Side-chain replacements in a minibinder against a STAS/SEC14 protein

The target is a STAS/SEC14 domain-containing protein from Paraglaciecola. Its site combines a largely hydrophobic helical surface with more polar loops.

Target sequence: MSANFHVKTDGQVVSISIIGQWSEQVALNFEREMHRVIPTVSARKFAHLVSFEQWELSTPSVEPIIKRVIGWCVSQGMCAAAEVFSTDVLKEYLLNKSVEEVRDHVTIRRFSSESDARKWLAEMGFETHASQSIKM

Starting minibinder, 65 residues: HLTKKEIERLKRYKRVLIKKAREFIKKYERKEEKNGGTLSDDDRAIYERLQSLYKLLKKKLKELN

Here is the predicted structure of the unmutated complex.
């Protein structure tokens, strides 16, 4: 699978897709995109919805970059993350290492489906444009 | 200070991690064989990290005994 990512905002939710096997340069490009996107979130508090469903093990050089991006997002108001991925205990172990320094500042929960993740974020109070459409 | 029950839970978790790390190591060994004994620089970095992690996890499991 070719290395890629997608980042978009929807109200108080930043949706992120992590795809393929990342190298250091892909992680740096992702960091640059996050720095561009996160300031466009108008709310003081926001959440991540992260899909790891297409994620493959990445080079070790990616880890320090991801750790600093997560720390920066917390400093910008990220207080919850819903992570979607297939069960893989080694991948879960590596993800836990990426967030260990911020675990006390962010509520992180893992789901097997995007719909369950979105439902949980809505229950936590993060508004999206979909919730505005339903108001009818 | 860990209880006996907590130690056994940690042992089971590390055994599962060791098994998964070995599965990934075998994946890269098969890829290397198919590629005439070579891996890309990125694949080699991941492979070497997996080997180091495997050794570390086995050491940590042994320390729980």
């Amino acid at each position: 699978m070719s290395a890629n990512f997608h980042v978009k905002t929807d109200g108080q939710v930043v949706s992120i897709s992590i795809i393929g096997q990342w190298s250091e340069q892909v992680a740096l490009n992702f960091e640059r995109e996050m720095h561009r996107v996160i300031p466009t979130v108008s709310a003081r508090k926001f959440a991540h919805l992260v899909s790891f469903e297409q994620w493959e093990l990445s080079t070790p050089s990616v880890e320090p970059i991801i750790k600093r991006v997560i720390g920066w997002c917390v400093s910008q108001g990220m207080c919850a993350a819903a992570e979607v991925f297939s069960t893989d205990v080694l991948k879960e172990y590596l993800l836990n290492k990426s967030v260990e320094e911020v675990r006390d500042h962010v509520t992180i929960r893992r789901f097997s489906s995007e719909s369950d993740a979105r439902k949980w974020l809505a229950e936590m109070g993060f508004e999206t444009h979909a919730s505005q459409s339903i108001k009818m | 200070h860990l209880t006996k029950k907590e130690i056994e839970r940690l042992k089971r978790y590390k055994r599962v991690l060791i098994k998964k790390a070995r599965e990934f190591i075998k994946k890269y060994e098969r890829k290397e064989e198919k590629n005439g004994g070579t891996l890309s620089d990125d694949d080699r970095a991941i492979y070497e990290r997996l080997q180091s992690l495997y050794k570390l996890l086995k050491k940590k499991l042994k320390e729980l005994n």

The target's helices supply P60, V89, L90, Y93 and L94, and its loops supply Q21, E56 through T59, and D88. Two binder helices face this site. All structures and outcomes here are computed, so experiments might show different effects on binding. Each variant is made from the current lead, initially the starting design, and compared with it.

1. Q: K20, on binder helix 1, only grazes target D88 and L90. What does K20→I do? A: It is predicted to be very damaging, and the binder cannot be placed reliably. A positive charge near the target's acidic D88 may matter more than the light contact suggests.

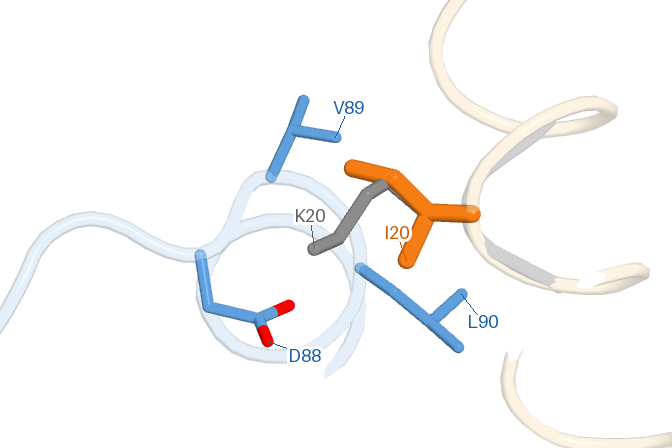
K20→I is overlaid on the earlier pose, with the old side chain gray, the new one orange, and target D88, V89 and L90 blue. Only one of the repeated predictions is pictured each time, with dashes for its possible hydrogen bonds; a bond that most other predictions lack is treated as absent in the text.

2. Q: Binder F24, on helix 1, rests against target L57, D88 and L90. How does F24→L fare? A: It scores below the current lead, with no dependable binding arrangement. Leucine probably fills this space less well than an aromatic ring.

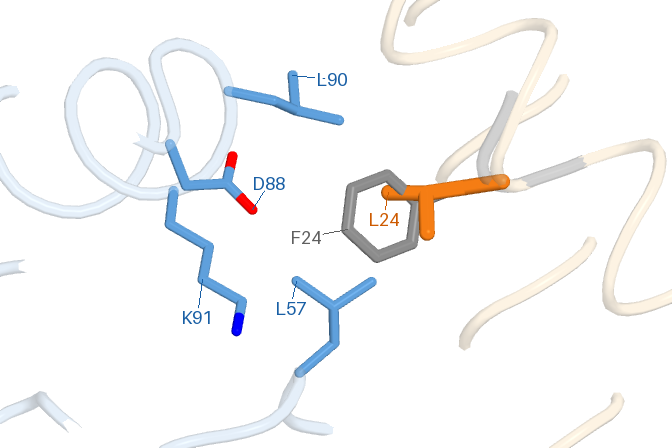
F24→L is shown with target L57, D88, L90 and K91.

3. Q: What about F24→Y, facing the same target residues? A: Predicted affinity increases greatly, and this variant becomes the current lead. Tyrosine keeps the ring's contacts and adds a hydrogen bond to target D88, while binder K20 settles against target L90. The added hydroxyl likely explains the gain.

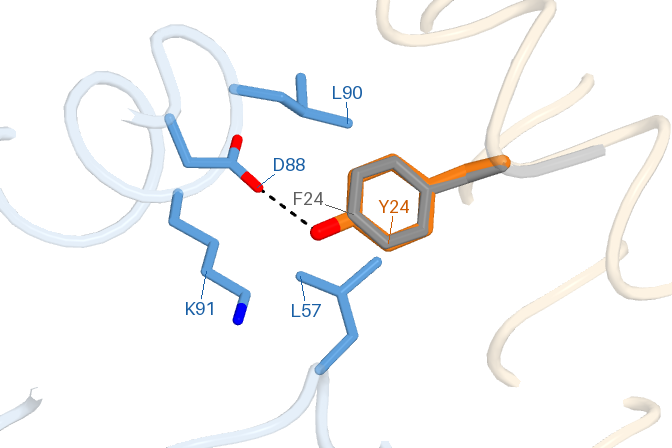
F24→Y is shown with target L57, D88, L90 and K91.

4. Q: Binder L53, on helix 2, lies against target Y93. What follows from L53→V? A: The variant is predicted to bind worse. Valine only skims target L90, Y93 and L94, probably because it is too short. Binder L57 gains contact with target Y93, but binder K20 loses its salt bridge to target D88.

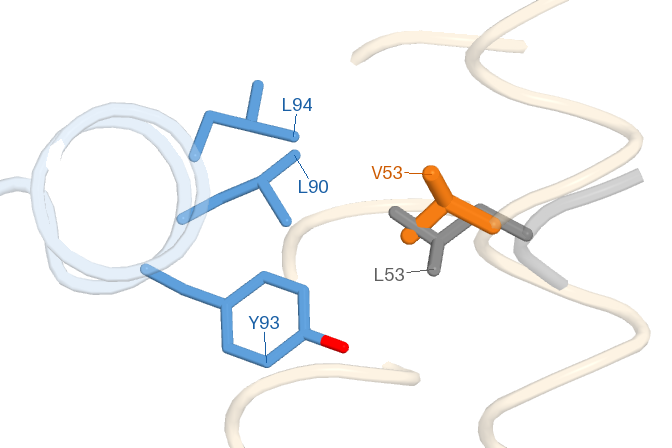
L53→V appears beside target L90, Y93 and L94.

5. Q: Binder R49, on helix 2, touches target P60 and forms a salt bridge with target E63. What does reversing the charge with R49→E do? A: The variant is expected to be a much weaker binder. It adopts a different pose, with E49 hydrogen-bonding to target T59 and S61. Repulsion from target E63 may drive the shift.

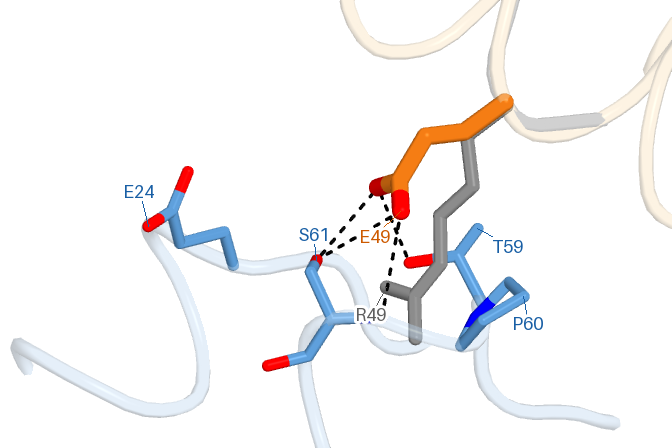
R49→E is shown near target E24, T59, P60 and S61, with the old binder overlaid on the new pose.

6. Q: In the current lead, K27 on helix 1 forms a salt bridge with target E56. How does K27→V compare? A: It scores far below the lead, and its placement is uncertain. Valine has neither the charge nor the reach for that pairing, a likely cause.

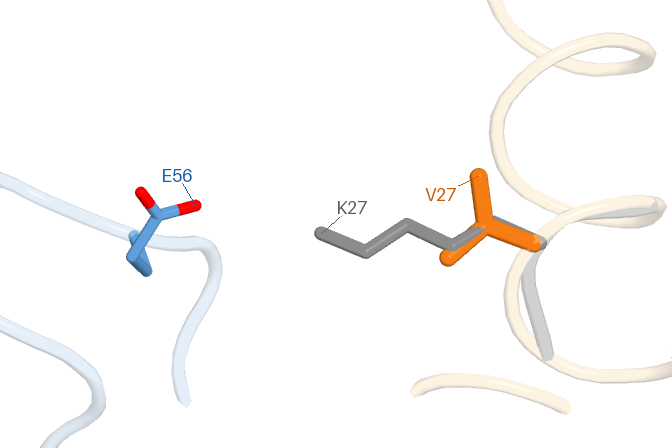
K27→V is overlaid on the earlier pose beside target E56.

7. Q: What if K27→E replaces that same partner of target E56? A: Predicted affinity decreases sharply, again without a reliable pose. Glutamate would put like charges together. Both replacements suggest that the lysine's positive charge matters here.

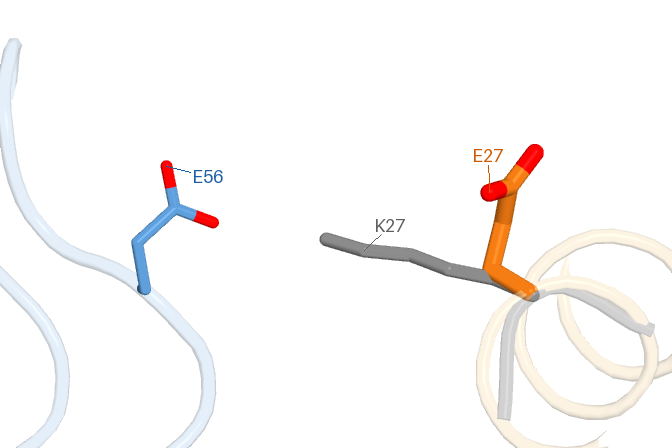
K27→E is overlaid on the earlier pose beside target E56.

8. Q: R49→I puts a branched hydrophobic residue where the binder's arginine meets target P60 and E63. What happens? A: The replacement is predicted to be damaging. Isoleucine contacts target T59 and P60 but cannot pair with E63, and binder K20 loses its contacts with target D88 and V89. The branched shape may nudge the binder out of position.

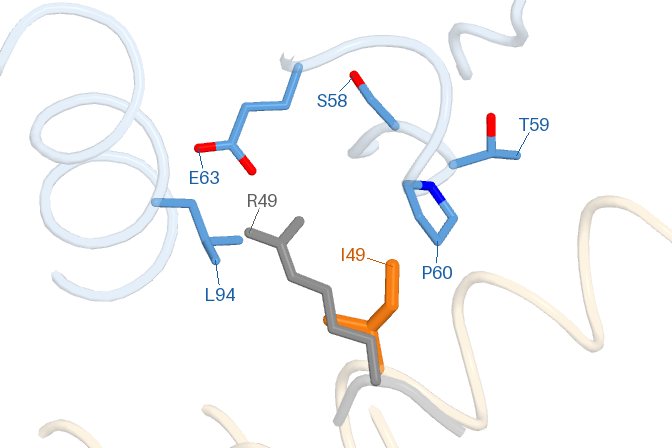
R49→I appears with target S58, T59, P60, E63 and L94.

9. Q: Binder I46, on helix 2, nestles among target Q21, L57, S58 and T59. How does I46→Y fare? A: It is predicted to bind far worse, and no convincing complex emerges. The ring is probably too bulky for the space against these loops.

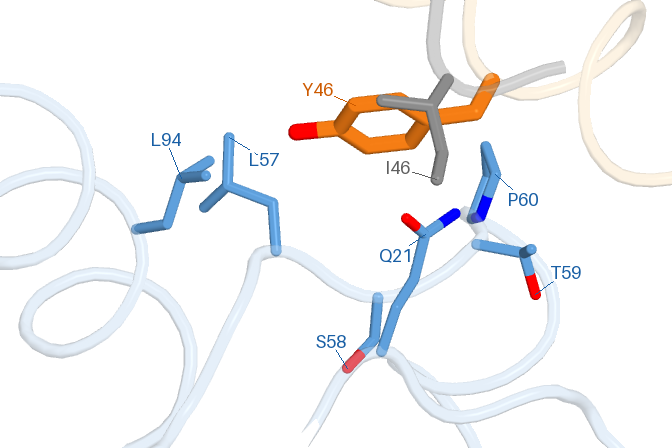
I46→Y is shown among target Q21, L57, S58, T59, P60 and L94.

10. Q: R49→A removes most of the binder side chain that meets target P60 and E63. What is the effect? A: It is predicted to be advantageous and joins Y24 in the current lead. Alanine still touches target P60, and binder A45 gains contact with target T59. The salt bridge is apparently dispensable, and a small, helix-favoring residue may let helix 2 sit more snugly.

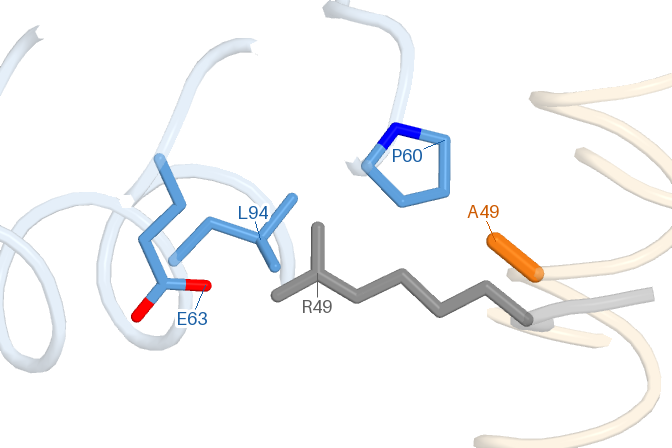
R49→A appears beside target P60, E63 and L94.

11. Q: I46→N makes the binder residue against target Q21 and L57 through T59 polar, at a similar size. How does it compare? A: Predicted affinity decreases greatly, and the binder has no well-defined placement. Size alone seems insufficient without a hydrophobic surface.

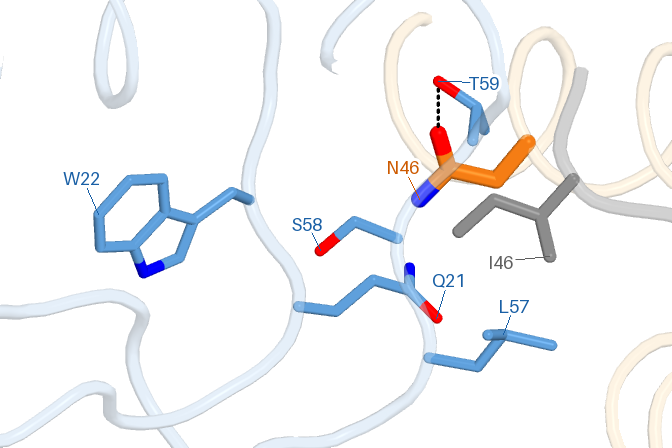
I46→N is shown among target Q21, W22, L57, S58 and T59.

12. Q: With A49 now in the binder, what does L53→V do at the contact with target Y93? A: It again scores below the current lead. Valine only brushes target L90, Y93 and L94. Binder A21 gains contact with target L90, but binder V16 and K20 lose theirs with target V89. Short reach remains the likely problem.

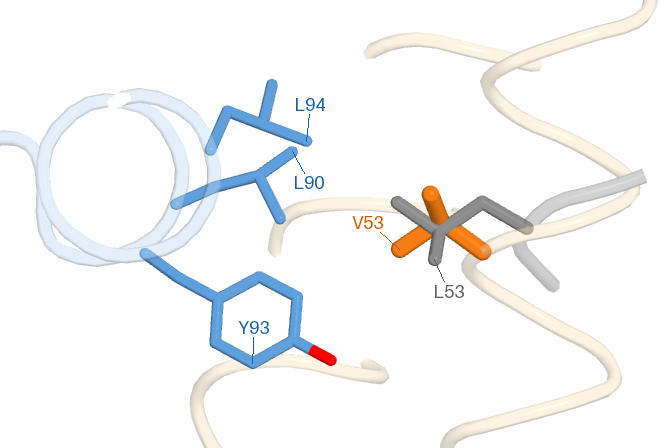
L53→V is drawn with target L90, Y93 and L94.

13. Q: How does L53→T, a polar replacement for that leucine against target Y93, fare? A: The variant is expected to be a weaker binder. Threonine hardly reaches target L90, Y93 and L94, and binder K20 loses contact with target V89. Threonine and valine share a short, branched shape, which may matter more than polarity.

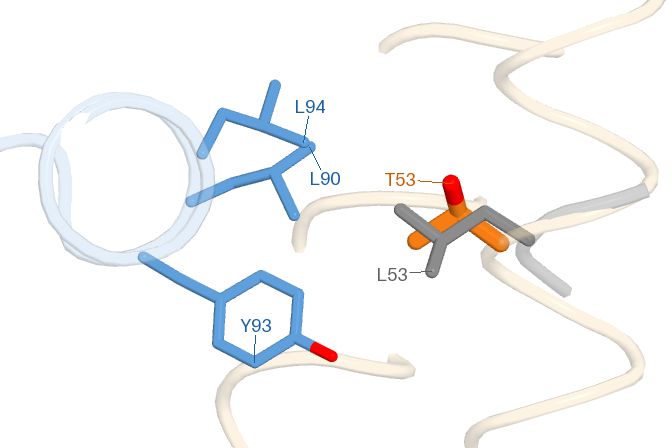
L53→T is drawn with target L90, Y93 and L94.

14. Q: The binder's own L57, on helix 2, has no consistent contact with the target. What does L57→F do? A: Predicted affinity increases, and the replacement is carried forward in the current lead. The ring lies against target L90 and Y93, although binder L53 loses its contact with Y93. The larger side chain probably covers this hydrophobic patch more fully.

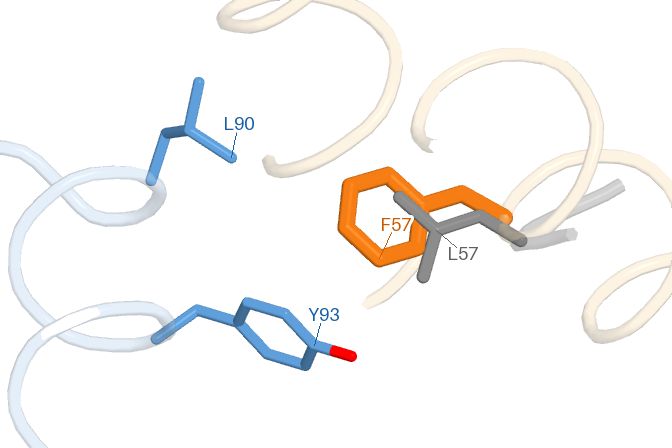
Binder L57→F appears beside target L90 and Y93.

15. Q: F57→W enlarges the binder ring that meets target L90 and Y93. What changes? A: The replacement is predicted to be tolerated, scoring about level, so the lead keeps F57. Tryptophan touches the same residues, while target L90 gains contact with binder L50 and loses it with binder L17. The extra bulk seems only to redistribute contacts.

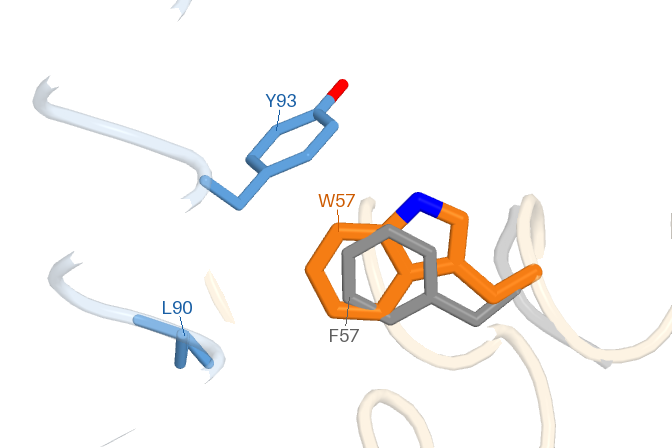
F57→W appears beside target L90 and Y93.

16. Q: Binder A21, on helix 1, makes only glancing contact with target L90. How does A21→M compare? A: Predicted affinity is essentially unchanged, and A21 stays. Methionine reaches target L90 and binder L53 regains target Y93, but binder K20 loses its salt bridge and binder F57 loses target L90. These gains and losses plausibly cancel.

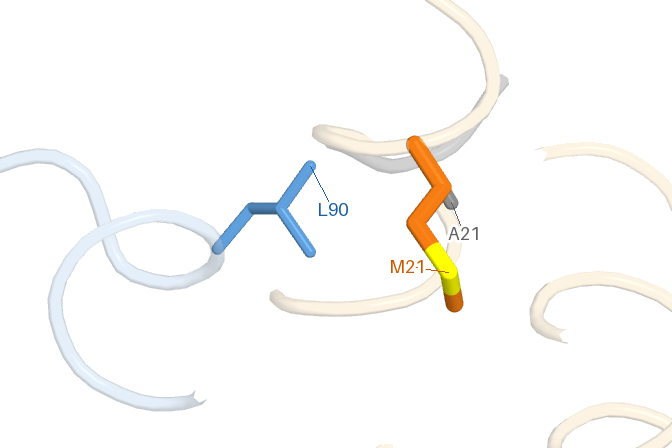
A21→M is shown next to target L90.

17. Q: Binder L17, on helix 1, sits against target V89, L90 and Y93. What follows from L17→Y? A: The variant is predicted to bind much worse. Tyrosine keeps only the V89 contact, and binder Y13 loses its own with that residue, though binder L53 regains target Y93. The ring probably cannot fit where leucine does.

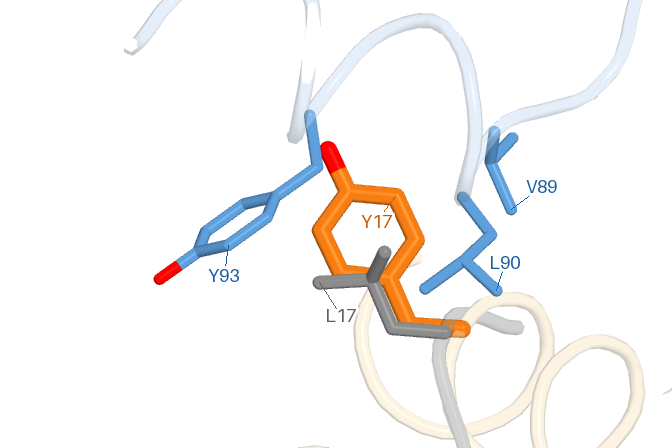
L17→Y is drawn with target V89, L90 and Y93.

18. Q: I46→S puts a small polar binder residue where isoleucine meets target Q21 and L57 through T59. What is the result? A: It is predicted to be severely damaging. Serine hydrogen-bonds to target Q21 but gives up isoleucine's packing, and binder A45 loses contact with target T59. The new bond apparently cannot make up for the lost hydrophobic surface.

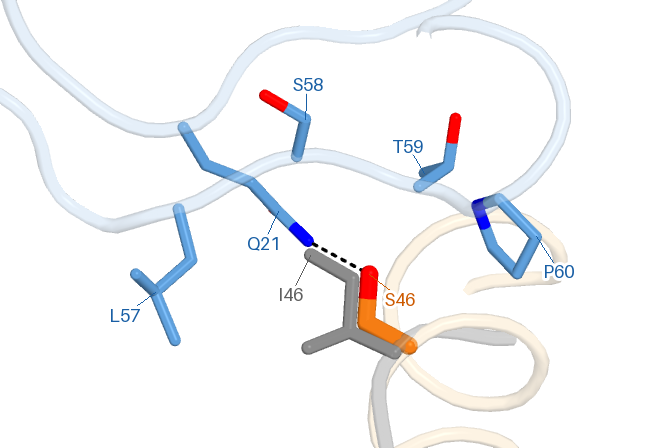
I46→S is shown among target Q21, L57, S58, T59 and P60.

The best design overall carries F24→Y/R49→A/L57→F. It is predicted to bind far better than the start, and its interface is modelled with confidence.

Final sequence: HLTKKEIERLKRYKRVLIKKAREYIKKYERKEEKNGGTLSDDDRAIYEALQSLYKLFKKKLKELN

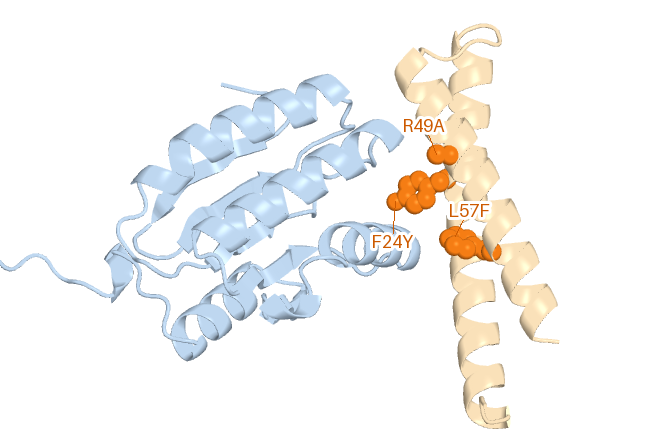
The final complex shows the target in pale blue and the binder in pale orange, with side chains that differ from the start as orange spheres.

Over the target's V89, L90 and Y93, the predictions favor well-fitted hydrophobic side chains: leucine rather than tyrosine at binder position 17, and an aromatic ring at 57, where tryptophan adds no predicted benefit over phenylalanine. Leucine is preferred to valine or threonine at binder position 53, although those comparisons precede F57. Near target D88, the predictions favor lysine at binder position 20 and tyrosine at 24, which combines packing with a hydrogen bond. They also favor lysine at 27, even though its salt bridge with target E56 is not among the final design's contacts.

Along target L57 through P60, the predictions favor isoleucine at binder position 46 and a small alanine at 49. Binder Y13, V16, D42, A45 and L50 add packing across the site, and binder Y28 and D43 hydrogen-bond to target Q21, but no variant tests these positions. The replacements to avoid, by prediction, are those that remove the positive charge at binder 20 or 27, crowd 17, take the ring from 24, make 46 bulky or polar, or put glutamate or isoleucine at 49.